# An antibody Fv against a HicB-like antitoxin

The target was a protein from the Microgenomates group containing a HicB-like antitoxin domain, and the sequence used may represent just one domain.

Target sequence: MGKVQFALSVIVIKEGDSFIAYSPALDLSTAGETYAEAKKRFEEAVGIFFEEISQKNTVDKALTELGWQKQNNEYLPPMVVGSQTENFSVPRFVN

The site combined strands carrying hydrophobic, polar and acidic side chains with a helical surface, where nonpolar residues lay among lysines and glutamates.

Starting Fv: VH: QVQLVQSGAEVKKPGSSVKVSCKASGGSSYGITIHWVRQAPGQGLEWIGRISIDLGITNYNQKFKGRATITADKSTSTAYMELSSLRSEDTAVYYCARPEFGFPGLLAYWGQGTLVTVSS VL: QIQLTQSPSSLSASVGDRVTITCSASSSVKYIYWYQQKPGKAPKAWIYYTDNLASGVPSRFSGSGSGTDYTLTISSLQPEDFATYYCQQYSNRLLTFGGGTKVEIK

The two are predicted to dock like this:
């Protein structure tokens, strides 16, 4: 079979001493001790994800449920259209 | 193979809180999500909420917002559901459930259930 | 939030009967999941994405539907099929169960 190509928005979060890669389009996350490790594991997880739904012949159903659209024999994922840091003020909880 | 093992049965008084644990083992290490579902005696299934263990992101049934708190400890792959201000109608079996990898809406794996009894 | 209404809430049937259970959503959903539950046990995943049978589920079970109306059908009821069946939907990380349909021996 030929390759199917698509682009995914991936968010990487540092939490303590670990990194978490996350895709809203697949609701899929992975963790690693480094940025590179988290991303490498994410690429592996995406591969396994598509292998699983292909083997069960549920690619169309799974992607449709996740909000993907099919156009011209291609699947288009939901895309992150904004990211921003905002400031908030909250009450101080000091006795 | 995926296993979900829950904490033991509890007897509580009205107005108190309960915290049920669910330890996940086996299966994919990618993107673990735990759902909490309860079932009162002779009644149907009622979804409480979910947590992404890695991200700590939660979503709740609106009925339980303000009373249910779902947390996780990713070092032990354990999720917790705490329900406060207990009433007699909270008497139920509380289940945790985990989706099949690749199928986020399919609750394929279930814990054994935890009976919580609320009585005066 | 989407509500699921199952019908009937209970039914009595004999071994060999054809049984149909309906699940109606308050607004359009993409797919319905079905669960089988026997007394004292956790639910088991039974049908996913409306019409795909879970592993080990007999071929006498089928699912169908679209939009707001979905069905689970047992073509020839067997003794092991007496249980309660729940439909479920999942959208935007929120999950809803139907009220259940208890299938009993006549």
């Amino acid at each position: 079979m030929g390759k199917v190509q698509f682009a995914l928005s991936v968010i990487v979060i540092k939490e303590g001493d670990s990194f978490i890669a996350y895709s809203p389009a697949l609701d899929l996350s992975t963790a690693g001790e480094t940025y590179a490790e988290a991303k490498k594991r994410f690429e592996e997880a995406v591969g396994i994800f598509f292998e699983e739904i292909s083997q069960k012949n549920t690619v169309d159903k799974a992607l449709t449920e996740l909000g993907w659209q099919k156009q011209n024999n291609e699947y288009l994922p939901p895309m992150v259209v904004g990211s921003q840091t905002e400031n908030f003020s909250v009450p101080r909880f000091v006795n | 193979q995926v296993q979900l093992v829950q904490s033991g049965a509890e007897v509580k008084k009205p107005g108190s809180s309960v915290k049920v644990s669910c330890k996940a083992s086996g299966g994919s290490s990618y993107g673990i999500t735990i759902h909490w579902v309860r079932q009162a005696p002779g009644q149907g299934l009622e979804w409480i909420g979910r947590i992404s263990i890695d991200l700590g992101i939660t979503n709740y049934n609106q009925k339980f917002k303000g009373r249910a708190t779902i947390t996780a400890d990713k070092s032990t792959s354990t999720a917790y559901m705490e329900l406060s201000s207990l009433r007699s109608e909270d008497t139920a079996v509380y289940y945790c459930a985990r989706p099949e990898f690749g199928f986020p809406g399919l609750l394929a794996y279930w814990g054994q259930g935890t009976l919580v009894t609320v009585s005066s | 939030q989407i509500q699921l209404t199952q019908s009937p809430s209970s039914l009595s049937a004999s071994v060999g009967d054809r049984v149909t259970i309906t699940c109606s959503a308050s607004s359009s959903v993409k797919y319905i999941y079905w669960y089988q539950q026997k007394p004292g046990k956790a639910p088991k995943a039974w049908i996913y994405y409306t019409d795909n049978l879970a592993s080990g589920v007999p071929s006498r079970f089928s699912g169908s539907g679209s939009g707001t109306d979905y069905t689970l059908t047992i073509s020839s009821l067997q003794p092991e099929d007496f249980a309660t069946y729940y439909c479920q939907q999942y959208s935007n990380r929120l999950l809803t169960f139907g009220g259940g349909t208890k299938v009993e021996i006549k």

HC and LC mark the antibody's heavy and light chains, and residues without either prefix belong to the target. Numbering runs sequentially along each chain. Nothing here was measured: every structure and every outcome is a prediction. Each variant was made from, and compared with, the best design at that point, the incumbent.

## The light chain at the helices, and CDR-H2 at the strands

We begin in CDR-L1 with LC Y31R, replacing a tyrosine that rested against K61, T64 and E65. Predicted binding was reduced, and the starting design stayed. The arginine could not be placed reliably, so its contacts offer no explanation, though losing the ring's packing is a plausible cost.

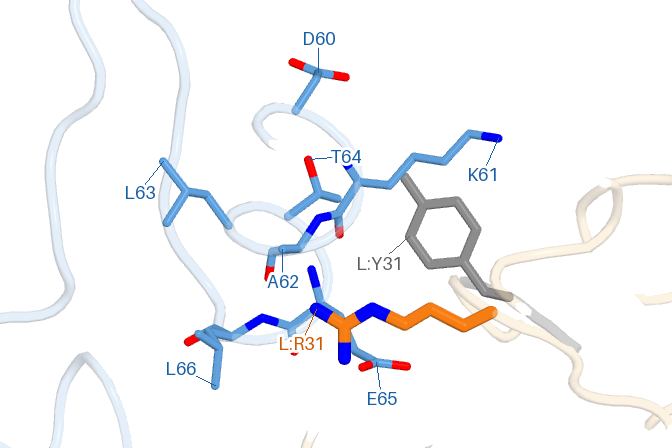
LC Y31R laid onto the earlier design's pose near K61, T64 and E65, with the old side chain gray, the new one orange and target residues blue. Here and below, any dashes link polar atoms that lie close in one sampled model; the text goes by what most predictions agree on, which may be fewer bonds.

The next variant was HC L55I/LC Y33R. The leucine, in CDR-H2, had touched Y22, while the tyrosine, in CDR-L1, had packed against E65 and hydrogen-bonded to it. Predicted binding improved, and this became the incumbent.

The isoleucine reached I13 and I20 as well as Y22, and the arginine formed a salt bridge with E65. Nearby, HC I57 settled against Y22, although HC D54 lost its hydrogen bond to S29. Fuller hydrophobic packing and the new charge pair could each have contributed; having arrived together, they cannot be credited separately.

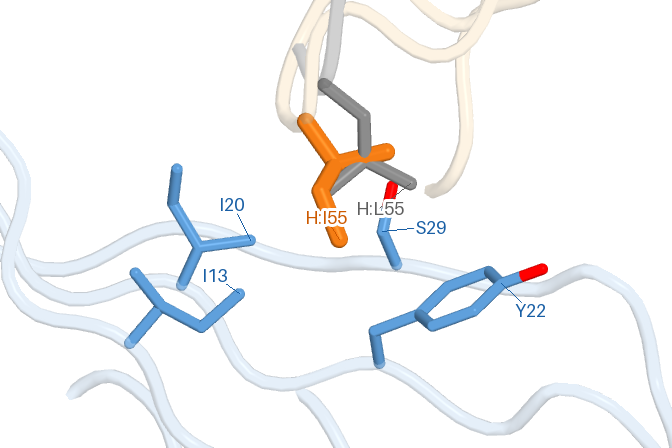
HC L55I beside target I13, I20, Y22 and S29.

In CDR-L2, LC Y49F removed the hydroxyl from a ring lying against T58, K61 and A62. Predicted binding was essentially unchanged, so the tyrosine stayed. Phenylalanine kept the same packing and made a backbone hydrogen bond to K61, suggesting that the hydroxyl mattered little.

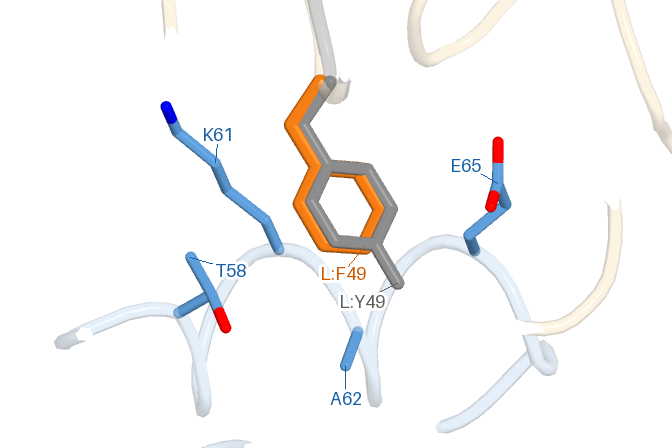
LC Y49F with target T58, K61, A62 and E65.

Next door in the framework, LC Y48G removed a side chain that only grazed K56 and T58. This left predicted binding about the same and was not carried forward. Glycine made no lasting contact, and HC F101 lost touch with A45. Apparently neither loss counted for much.

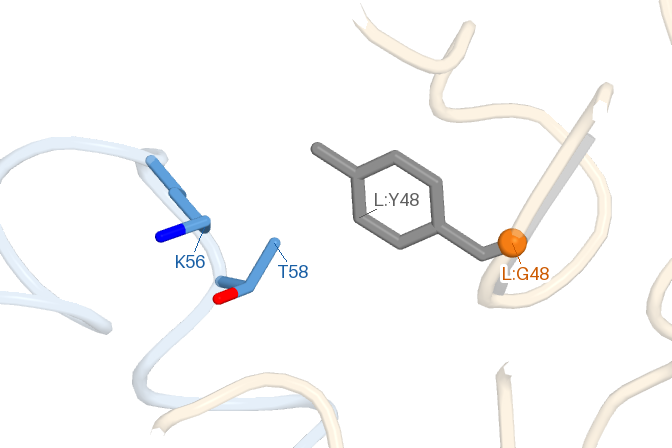
LC Y48G near target K56 and T58.

## CDR-H1 and the light-chain loops

Now consider HC Y30R/LC K30N. The CDR-H1 tyrosine had lain against T30, R41, A45 and I48 and hydrogen-bonded to E44. The CDR-L1 lysine had touched T64 and bonded to its backbone. The pair was expected to hurt binding and was set aside.

Arginine retained only the A45 contact, asparagine hardly reached T64, and packing shifted elsewhere. A positive side chain may be a poor substitute for a ring beside R41 and nonpolar I48, but this variant alone could not assign the blame.

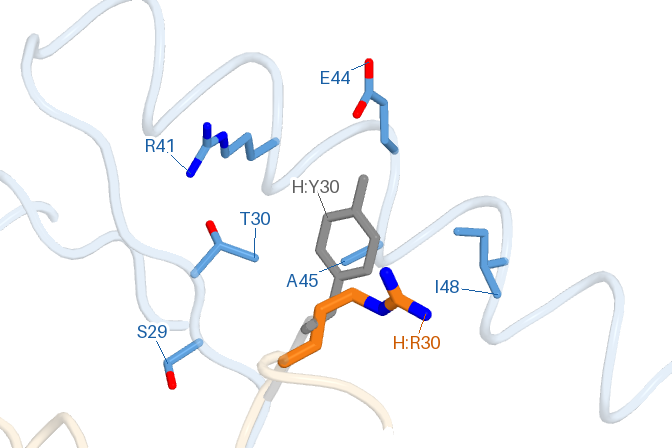
HC Y30R among target T30, R41, E44, A45 and I48.

LC K30N then appeared by itself, again replacing the lysine that held T64. Predicted binding was about unchanged, and the incumbent stood. The asparagine merely brushed T64 and E65, so the bond to the target backbone seemed dispensable. By inference, HC Y30R was the likelier source of the preceding loss.

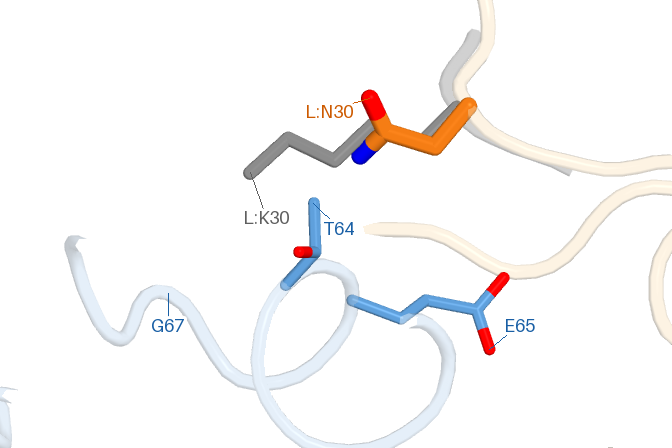
LC K30N near target T64, E65 and G67.

LC Y49E put a carboxylate in place of the ring covering T58, K61 and A62. Predicted binding was greatly reduced, and the tyrosine was retained. No dependable placement emerged for the glutamate. Since phenylalanine had been tolerated, the likely requirement was aromatic bulk, and a negative charge near E65 may have added to the penalty.

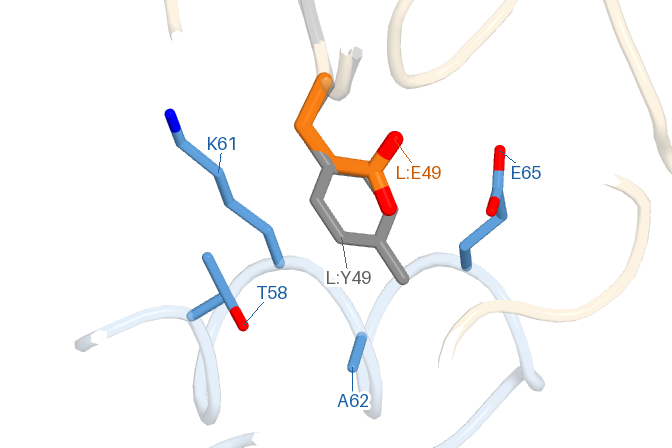
LC Y49E laid onto the earlier design's pose, with target T58, K61, A62 and E65.

## Around D27, and across to the helices

Back in CDR-H2, HC S52K lengthened a residue that had made no consistent contact with the target. The substitution was expected to help binding, and it joined the incumbent.

Lysine lay along Y22, D27 and S29 and hydrogen-bonded to the D27 backbone. Other hydrogen bonds appeared too: HC D54 to S29, HC K74 to S18, and LC R93 to the P24 backbone. A long, flexible chain probably filled space that serine could not reach, while bringing positive charge toward an acidic patch.

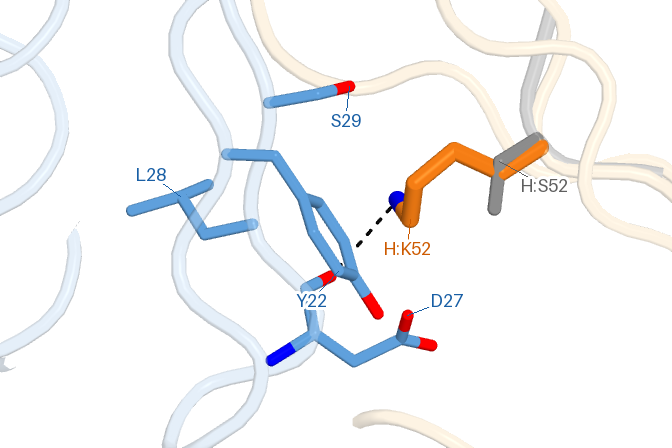
HC S52K with target Y22, D27, L28 and S29.

HC K52Y exchanged that lysine, with its hold on Y22, D27 and S29, for an aromatic ring. The result was a large reduction in predicted binding, so lysine stayed. Tyrosine touched and hydrogen-bonded to D27, but HC I55 and HC I57 both came away from Y22, and HC D54 lost its bond to S29. The rigid ring seems to have disturbed the seating of the loop.

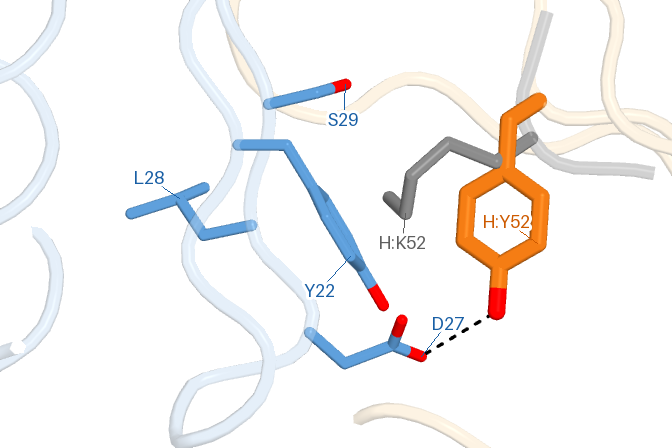
HC K52Y beside target Y22, D27, L28 and S29.

Over at the helices came HC F103I/LC Y31D. The CDR-H3 phenylalanine had leaned on E52 and K56, and the CDR-L1 tyrosine on K61 and E65. Together the substitutions reduced predicted binding, and the incumbent remained.

Isoleucine scarcely reached K56. Aspartate formed a salt bridge with K61 but also sat close to the like charge of E65, and HC Y30, LC K30 and LC N52 lost hydrogen bonds. Repulsion may have offset the new bridge, although this variant did not separate the two substitutions.

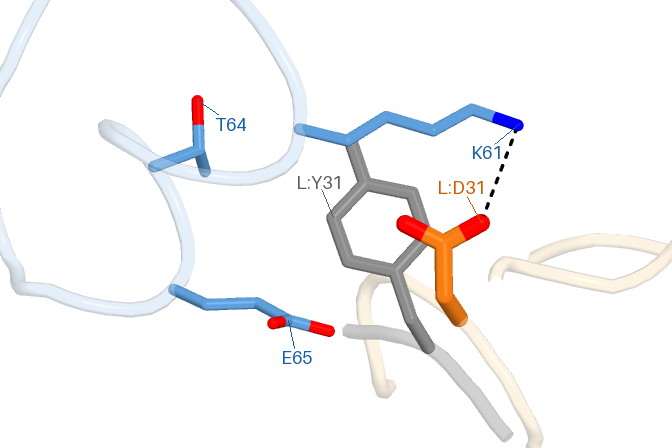
LC Y31D with target K61, T64 and E65.

HC K52R kept the positive charge of the lysine lying along Y22, D27 and S29, but changed its shape. This was expected to hurt binding and was not kept.

Arginine preserved the bond to the D27 backbone and added a salt bridge to D27 and a hydrogen bond to S29, while HC I55 lost contact with I20. Those contacts do not readily explain the result. Perhaps this space suited slender lysine better than either a broad guanidinium group or a ring.

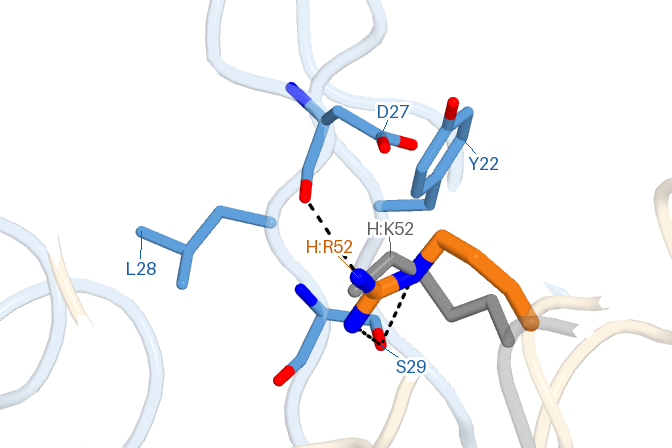
HC K52R among target Y22, D27, L28 and S29.

## CDR-H1, CDR-H2 and the CDR3 loops

HC S29V altered a CDR-H1 serine that had hydrogen-bonded to R41 in the starting design but had no stable partner in the incumbent. Predicted binding was effectively unchanged, and serine stayed. Valine found no partner either, as one might expect of a peripheral position.

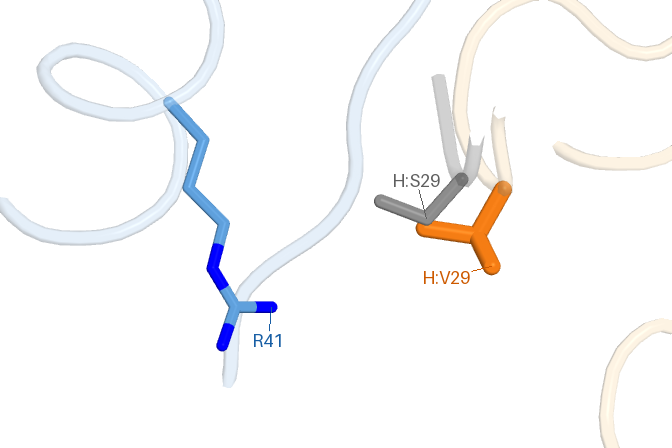
HC S29V near target R41.

In CDR-L3, LC R93E reversed a charge. The arginine had packed against D27, formed a salt bridge with it, and hydrogen-bonded to Y22 and the P24 backbone. With glutamate, predicted binding was reduced, and the variant was dropped. Those interactions vanished and a carboxylate now faced D27, so lost bonds and repulsion probably both played a part.

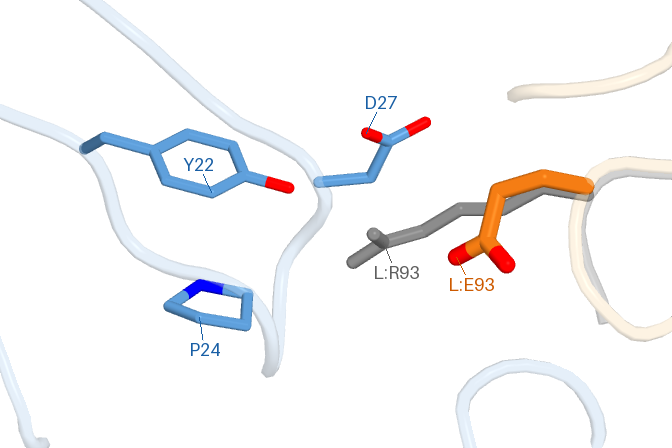
LC R93E with target Y22, P24 and D27.

HC I57L moved the branch point of a CDR-H2 side chain resting on Y22. It made no real difference to predicted binding, and isoleucine was retained. Leucine only skimmed Y22 and D27, and HC I55 slipped off I20, suggesting some tolerance for looser packing here.

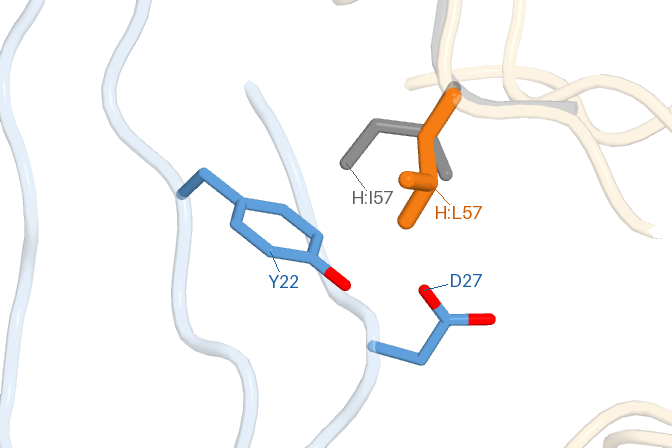
HC I57L beside target Y22 and D27.

HC F103I, now on its own, replaced the CDR-H3 ring that leaned on E52 and K56. Predicted binding improved, making this the incumbent. Isoleucine touched only K56, and HC Y30 lost its contact with T30 and its bond to E44, so the contacts leave the gain unexplained. The result did point to LC Y31D as the likely liability in the earlier pairing.

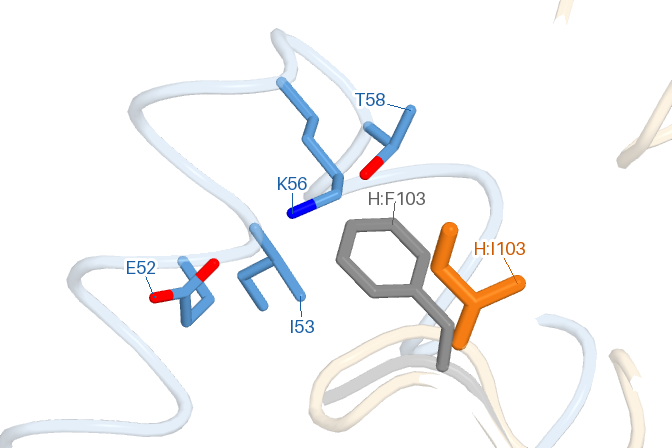
HC F103I with target E52, I53, K56 and T58.

## The whole interface

The best design overall carried HC S52K/L55I/F103I and LC Y33R. Its predicted binding was greatly improved over the start, with moderate confidence in the modelled interface.

Final Fv: VH: QVQLVQSGAEVKKPGSSVKVSCKASGGSSYGITIHWVRQAPGQGLEWIGRIKIDIGITNYNQKFKGRATITADKSTSTAYMELSSLRSEDTAVYYCARPEFGIPGLLAYWGQGTLVTVSS VL: QIQLTQSPSSLSASVGDRVTITCSASSSVKYIRWYQQKPGKAPKAWIYYTDNLASGVPSRFSGSGSGTDYTLTISSLQPEDFATYYCQQYSNRLLTFGGGTKVEIK

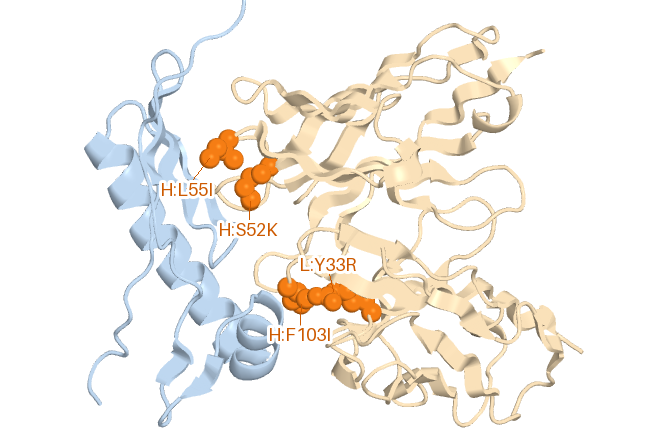
The final complex, with the target pale blue, the binder pale orange and side chains that differ from the start as orange spheres.

So what did this target want from a binder? At the strands, the predictions favored positive residues around D27: arginine at LC 93 and specifically lysine at HC 52, alongside HC R50, which was never varied. Aliphatic side chains at HC 55 and HC 57 covered the patch formed by I13, I20 and Y22. The backbone bond from HC G31 to S29, the salt bridge from HC K74 to E15, and the packing of HC F101 against L28, I48 and F49 also supported the modelled interface, though none was tested.

At the helices, the predictions favored aromatic rings at LC 31 and LC 49, probably tyrosine at HC 30, and isoleucine over phenylalanine at HC 103. Arginine at LC 33, facing E65, was favored in combination with isoleucine at HC 55. The predictions argued against replacing the rings at LC 31, LC 49 or, less certainly, HC 30 with charged residues, against an acid at LC 93, and against anything as broad as arginine or tyrosine at HC 52.